Client: The target is a bacterial GIY-YIG domain-containing protein: MNEKVYFVYLLASGRNGTLYAGSTSHLVHRVFQHKSGTFDGFTRMHRVDRLVWFEVHGSAREMVVRERRIKEWQRAWKIELIEAMNPRWHDLYGELLGGVSLRPE

The starting nanobody is: EVQLVESGGGLVQPGGSLRLSCAASGFVSDSIMYYWVRQAPGKGLEWVSEIRQDDGETKYPQSVRGRFTISRDNAKNTLYLQMNSLRPEDTAVYYCAKLVVYRVSGDGSVLRVVRGQGTLVTVSS

Structure prediction before any mutation:
């Protein structure tokens, strides 16, 4: 049986910038859509297109619950998530295209 | 360890066609998605297609939609990119990549991207 994978992600306009939380079954495609301005008006208008954090889930239900929870979080908690994984707020999209491990160890 | 090897690149005239192949070896059952990216001379990497392992759903950016087709042969563990109506701006090194999930000791899964070494496509008169 094929294993299904779902993603919850955070985009930023830059280091310590405006944040957007979302979820998808197609992470590379979804981030491409944000960067090209063809998915969401808020992220296009505010140039929120840097992938700064993401998380993998084994079910759509877990993905939806997690996304909803993160959207309700204080900004400080979202920043804590980002900085635990990505303290310099690098755009992780390039790593997805570049073929390096995004979750070492 | 998973390795990907691309082949099928070469010199082609504008309007021509090529089919790229990507052979996978090693631990292929962990793959959840396959995709092609390209890098034109002096440019960054550009995503050009993807296909999901589970249902075969494909996605393309507008720059290649209608001209490029990604596909898989499950029996051969081979990914293909059929490129038609090629243009000089399609000149690039093309890489296949796959998104894999490994189950590691402990409680988590690790997500990794594996990319091949690339095959050169030159579209020129």
């Amino acid at each position: 049986m094929n294993e299904k994978v779902y993603f919850v992600y955070l985009l930023a306009s830059g280091r310590n910038g405006t944040l957007y939380a979302g979820s998808t079954s197609h992470l590379v495609h979804r981030v491409f859509q944000h960067k090209s301005g063809t998915f969401d008006g808020f992220t296009r208008m505010h140039r929120v297109d840097r992938l700064v954090w993401f998380e993998v889930h084994g079910s759509a239900r877990e993905m939806v619950v997690r996304e909803r929870r993160i959207k309700e979080w204080q900004r400080a908690w979202k920043i804590e998530l980002i900085e635990a994984m990505n303290p310099r707020w690098h755009d992780l999209y390039g790593e997805l295209l570049g073929g390096v491990s995004l979750r070492p160890e | 360890e998973v390795q990907l090897v691309e082949s099928g690149g070469g010199l082609v005239q504008p309007g021509g066609s090529l089919r790229l192949s990507c052979a996978a070896s090693g631990f292929v059952s962990d793959s959840i998605m396959y995709y092609w990216v390209r890098q034109a001379p002096g440019k960054g990497l550009e995503w050009v297609s993807e296909i999901r392992q589970d249902d075969g759903e494909t996605k393309y950016p507008q720059s290649v939609r209608g001209r490029f087709t990604i596909s898989r042969d499950n029996a051969k563990n081979t990914l293909y990119l059929q490129m038609n109506s090629l243009r000089p701006e399609d000149t690039a090194v093309y890489y296949c990549a796959k998104l894999v999930v490994y189950r590691v000791s402990g409680d988590g899964s690790v997500l990794r991207v594996v990319r091949g070494q690339g095959t050169l496509v030159t579209v020129s008169s």

How does it sit?

Consultant: Both the complexes and the binding outcomes are computed predictions, not measurements. Numbering runs sequentially along each chain, without an antibody scheme.

The binder's framework residues V37, L45 and W47 gather around target L97, with W47 also covering target V28, H29 and F32. In CDR2, E50 and E57 hydrogen-bond to target H26. CDR1 reaches target V5 and L96, while CDR3 lies across target F7, F54 and L96.

Client: What does R112H do in CDR3?

Consultant: The prediction is essentially unchanged. Arginine has no lasting contact and histidine only grazes target S101, so the starting design remains the incumbent.

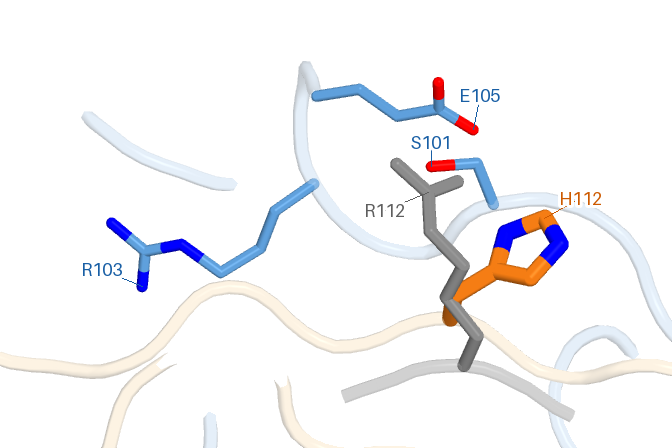
R112H near target S101, R103 and E105, with the old side chain gray, the new one orange and target residues blue. The close-ups each come from a single predicted structure, whose polar contacts are dashed; a bond that most other predictions lack is treated as absent in the text.

Client: And E50Y in CDR2?

Consultant: It underperforms in silico and is dropped. Glutamate hydrogen-bonds to target H26 and the backbone of H29. The tyrosine variant cannot be placed reliably, so blaming lost bonds or extra bulk is only an inference.

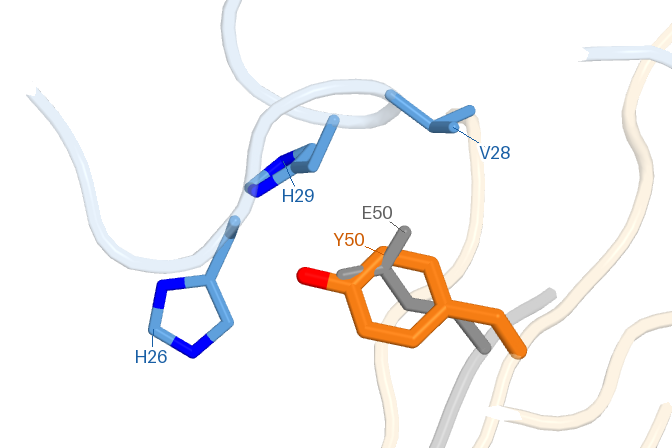
E50Y beside target H26, V28 and H29.

Client: How about V114L in CDR3?

Consultant: It comes out level, and valine stays. Neither side chain holds a contact with the target, which may be why the extra carbon matters little.

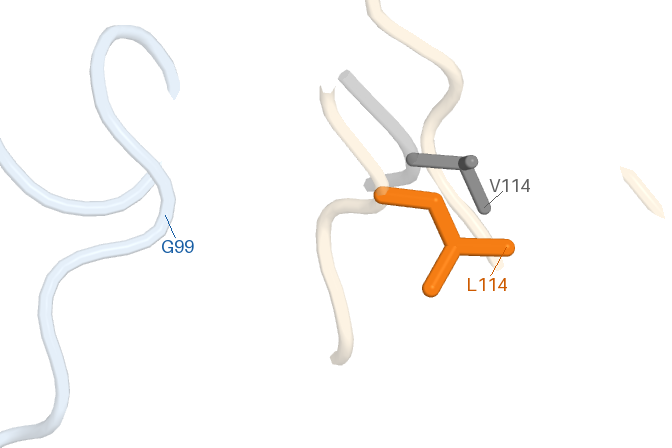
V114L with target G99.

Client: Next door, V113T?

Consultant: The predicted effect is neutral. Threonine, similar in shape to valine, still rests against target L96 and G99 and adds a hydrogen bond to the L96 backbone. That is not enough to displace the incumbent.

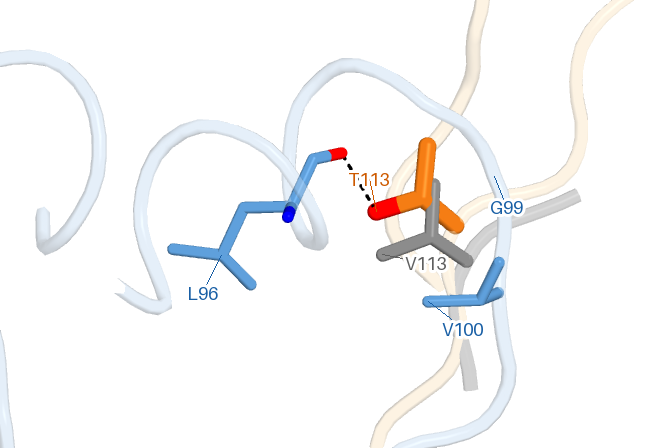
V113T with target L96, G99 and V100.

Client: What about V113W?

Consultant: It also ties, so valine remains. Tryptophan spreads over target L96 through G99 and hydrogen-bonds to the L96 backbone, while binder Y35 loses its own bond there. The position seems to accept bulk without rewarding it.

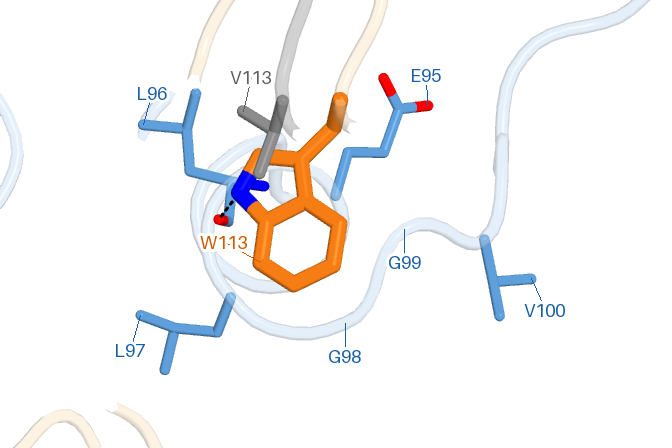
V113W along target E95 through V100.

Client: And R112P?

Consultant: There is no clear predicted change. Unlike arginine, proline settles against target S101, and binder Y102 meets target P104. These added contacts apparently count for little, and the swap is left out.

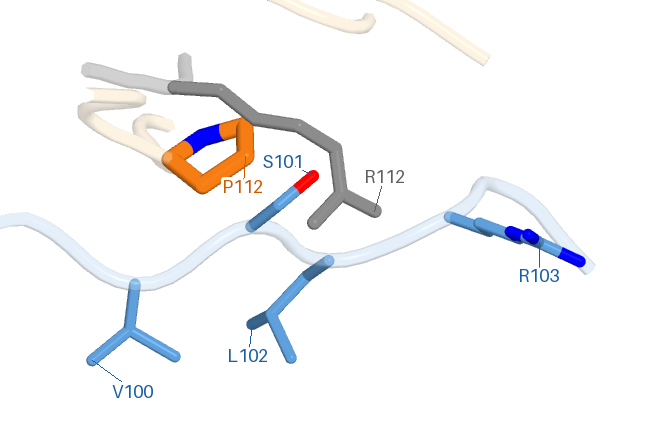
R112P with target V100 through R103.

Client: What does D54K do in CDR2?

Consultant: It matches the incumbent in silico and is not kept. Aspartate lies against target N2 and K4, whereas lysine reaches target V5. Neither charge seems preferred over the other.

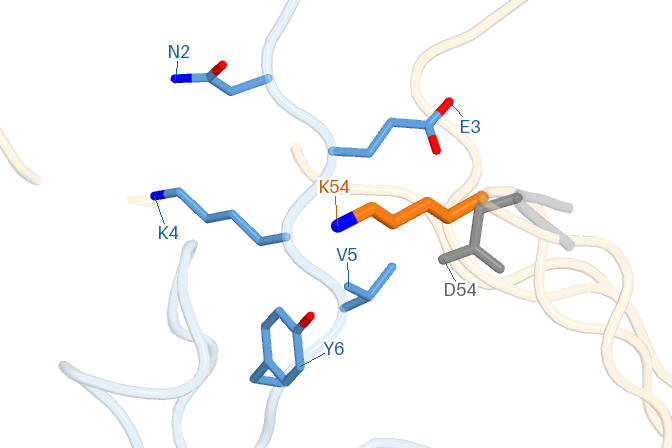
D54K beside target N2 through Y6.

Client: And D54A?

Consultant: This variant comes out ahead in the prediction and becomes the incumbent. Alanine keeps the contact with target K4 but not N2. Binder R52 now leans on K4 too, despite their like charges, and gains a hydrogen bond to target S25, while binder E50 loses its bond to the target H29 backbone. Since lysine brings no gain, a small, uncharged residue may let this loop settle better.

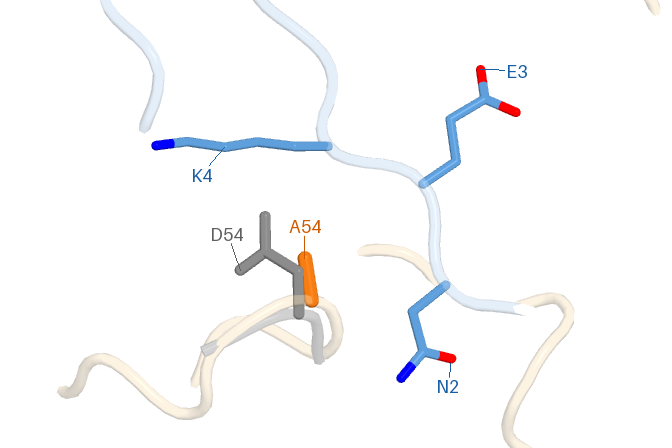
D54A beside target N2, E3 and K4.

Client: How does S109R fare in CDR3?

Consultant: It outperforms in silico and is carried forward with D54A. Serine has no stable partner, but arginine lies against target V56. Its reach probably helps, since the long hydrocarbon stem can meet a nonpolar surface that serine cannot.

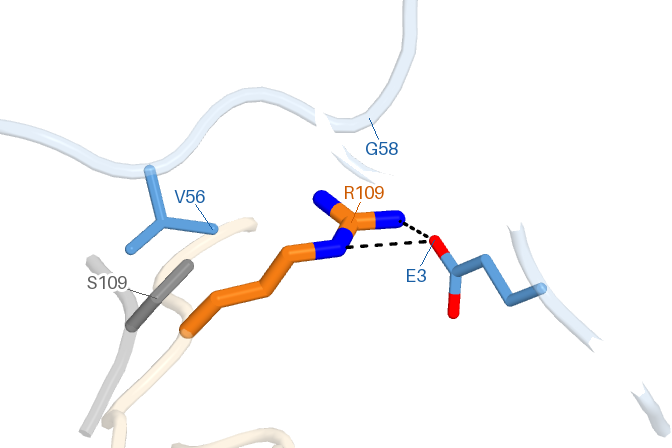
S109R with target E3, V56 and G58.

Client: What about I32L in CDR1?

Consultant: The predicted effect is strongly negative, so isoleucine stays. Both isomers touch target V5. Elsewhere, binder Y35 loses target L97, and binder L111 replaces R109 against target V56. Moving the side chain's branch may disturb the wider fit, but the contacts do not explain so large a drop.

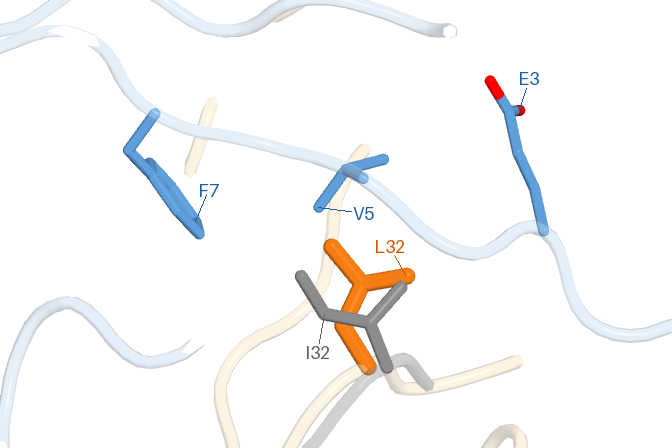
I32L with target E3, V5 and F7.

Client: And R52D in CDR2?

Consultant: It finishes about even and is not adopted. Aspartate turns a like-charge encounter with target K4 into a salt bridge, but gives up arginine's hydrogen bonds to target S25 and H26. Gain and loss plausibly cancel.

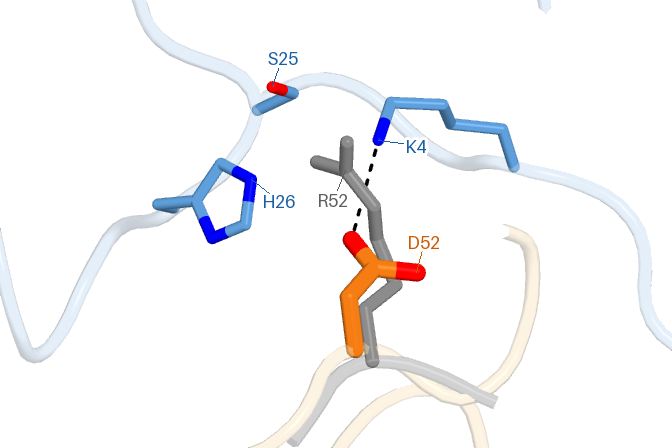
R52D with target K4, S25 and H26.

Client: What happens with Y35E in CDR1?

Consultant: The predicted effect is positive, and the swap joins the incumbent. Tyrosine lies against target L96 and L97 and hydrogen-bonds to the L96 backbone; glutamate meets target V28 instead. Binder Q53 gains a hydrogen bond to target N2, and binder R109 reaches target G58. Removing the ring may improve the overall seating, though the roles of size and charge cannot be separated.

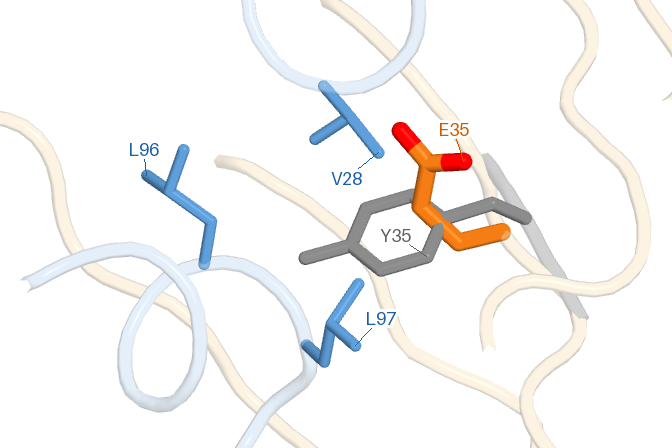
Y35E among target V28, L96 and L97.

Client: How about E57R in CDR2?

Consultant: It comes out far behind in the prediction and is discarded. Glutamate rests against target H26 and hydrogen-bonds to it, whereas arginine hardly reaches it. The binder shifts, losing contacts with target N2 and G98. This suggests that the carboxylate, which can accept a hydrogen bond from histidine, helps anchor the whole arrangement.

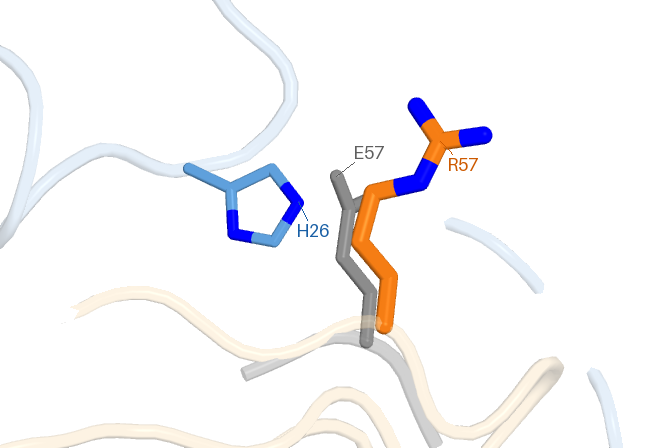
E57R beside target H26.

Client: And V110G in CDR3?

Consultant: The prediction barely moves, and the incumbent stands. Neither residue engages the target consistently. Contacts elsewhere with target N2, G58 and G98 disappear, suggesting that those are dispensable.

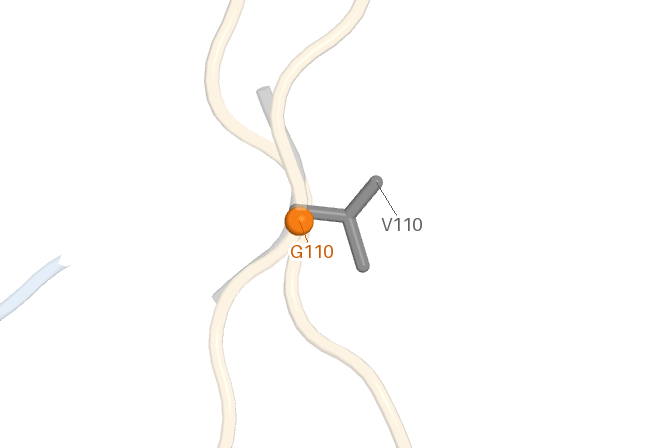
V110G, with no target residue near enough to draw.

Client: What does Q53W do in CDR2?

Consultant: It performs on a par in silico, so glutamine stays. Tryptophan trades the hydrogen bond to target N2 for surface contact with it, and binder L111 picks up target F7. Either way of meeting N2 seems adequate.

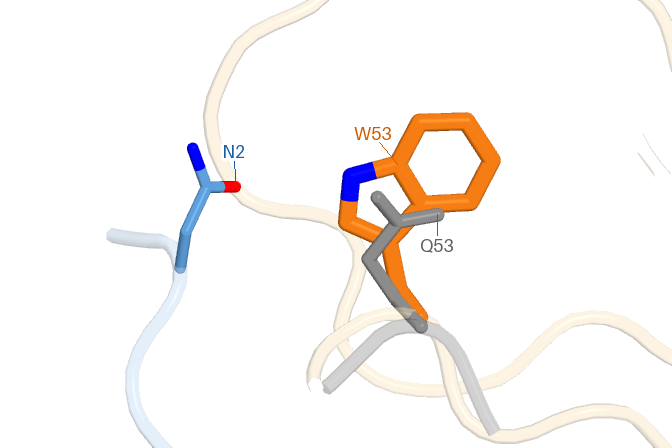
Q53W beside target N2.

Client: And I32Y in CDR1?

Consultant: The predicted effect is negligible, and isoleucine is retained. Tyrosine keeps target V5, adds F7 and hydrogen-bonds to the backbone of target S25 and L27. However, binder E50 loses its bond to target H26, and binder E57 no longer nestles against that histidine, perhaps offsetting the gains. With tyrosine tolerated and leucine costly, size alone cannot explain this position.

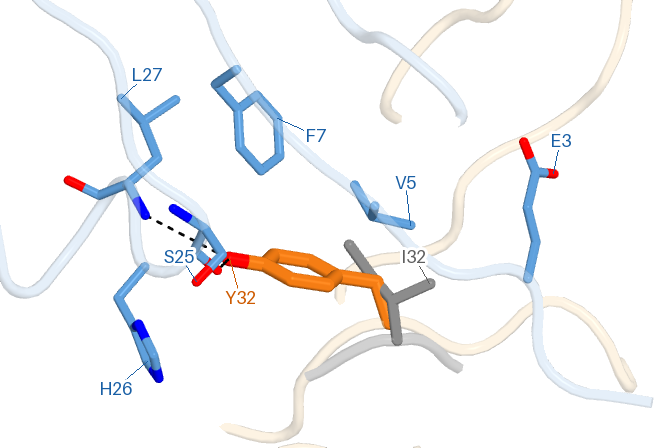
I32Y with target V5, F7, S25, H26 and L27.

Client: Which design is best overall?

Consultant: The one carrying Y35E/D54A/S109R, which far outperforms the start in silico: EVQLVESGGGLVQPGGSLRLSCAASGFVSDSIMYEWVRQAPGKGLEWVSEIRQADGETKYPQSVRGRFTISRDNAKNTLYLQMNSLRPEDTAVYYCAKLVVYRVSGDGRVLRVVRGQGTLVTVSS

Its interface is modeled with confidence, and there binder R109 also forms a salt bridge with target E3.

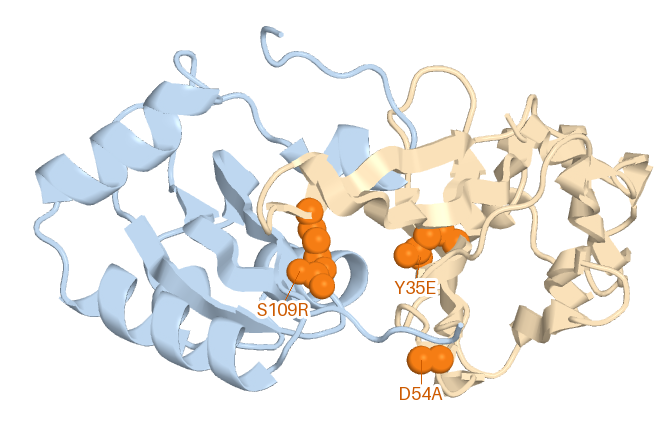
The whole final complex, with the target pale blue, the binder pale orange and the Y35E/D54A/S109R side chains as orange spheres.

Client: So what does this target want from a binder?

Consultant: The predictions favor glutamates at binder positions 50 and 57, hydrogen-bonding to target H26. They also favor a small, neutral residue at 54 beside target K4, a long arginine at 109 reaching target V56 and E3, and glutamate over tyrosine at 35 near target V28. Isoleucine at 32 suits target V5, with tyrosine an equal alternative. The binder's nonpolar V37, L45, W47 and P61 cover the target's helical patch around F32 and L97, although no variant tests them.

The swaps to avoid are E57R and I32L above all, then E50Y. Those tried at binder positions 52, 53, 110 and 112 through 114 leave predicted binding about the same, even when they add contacts.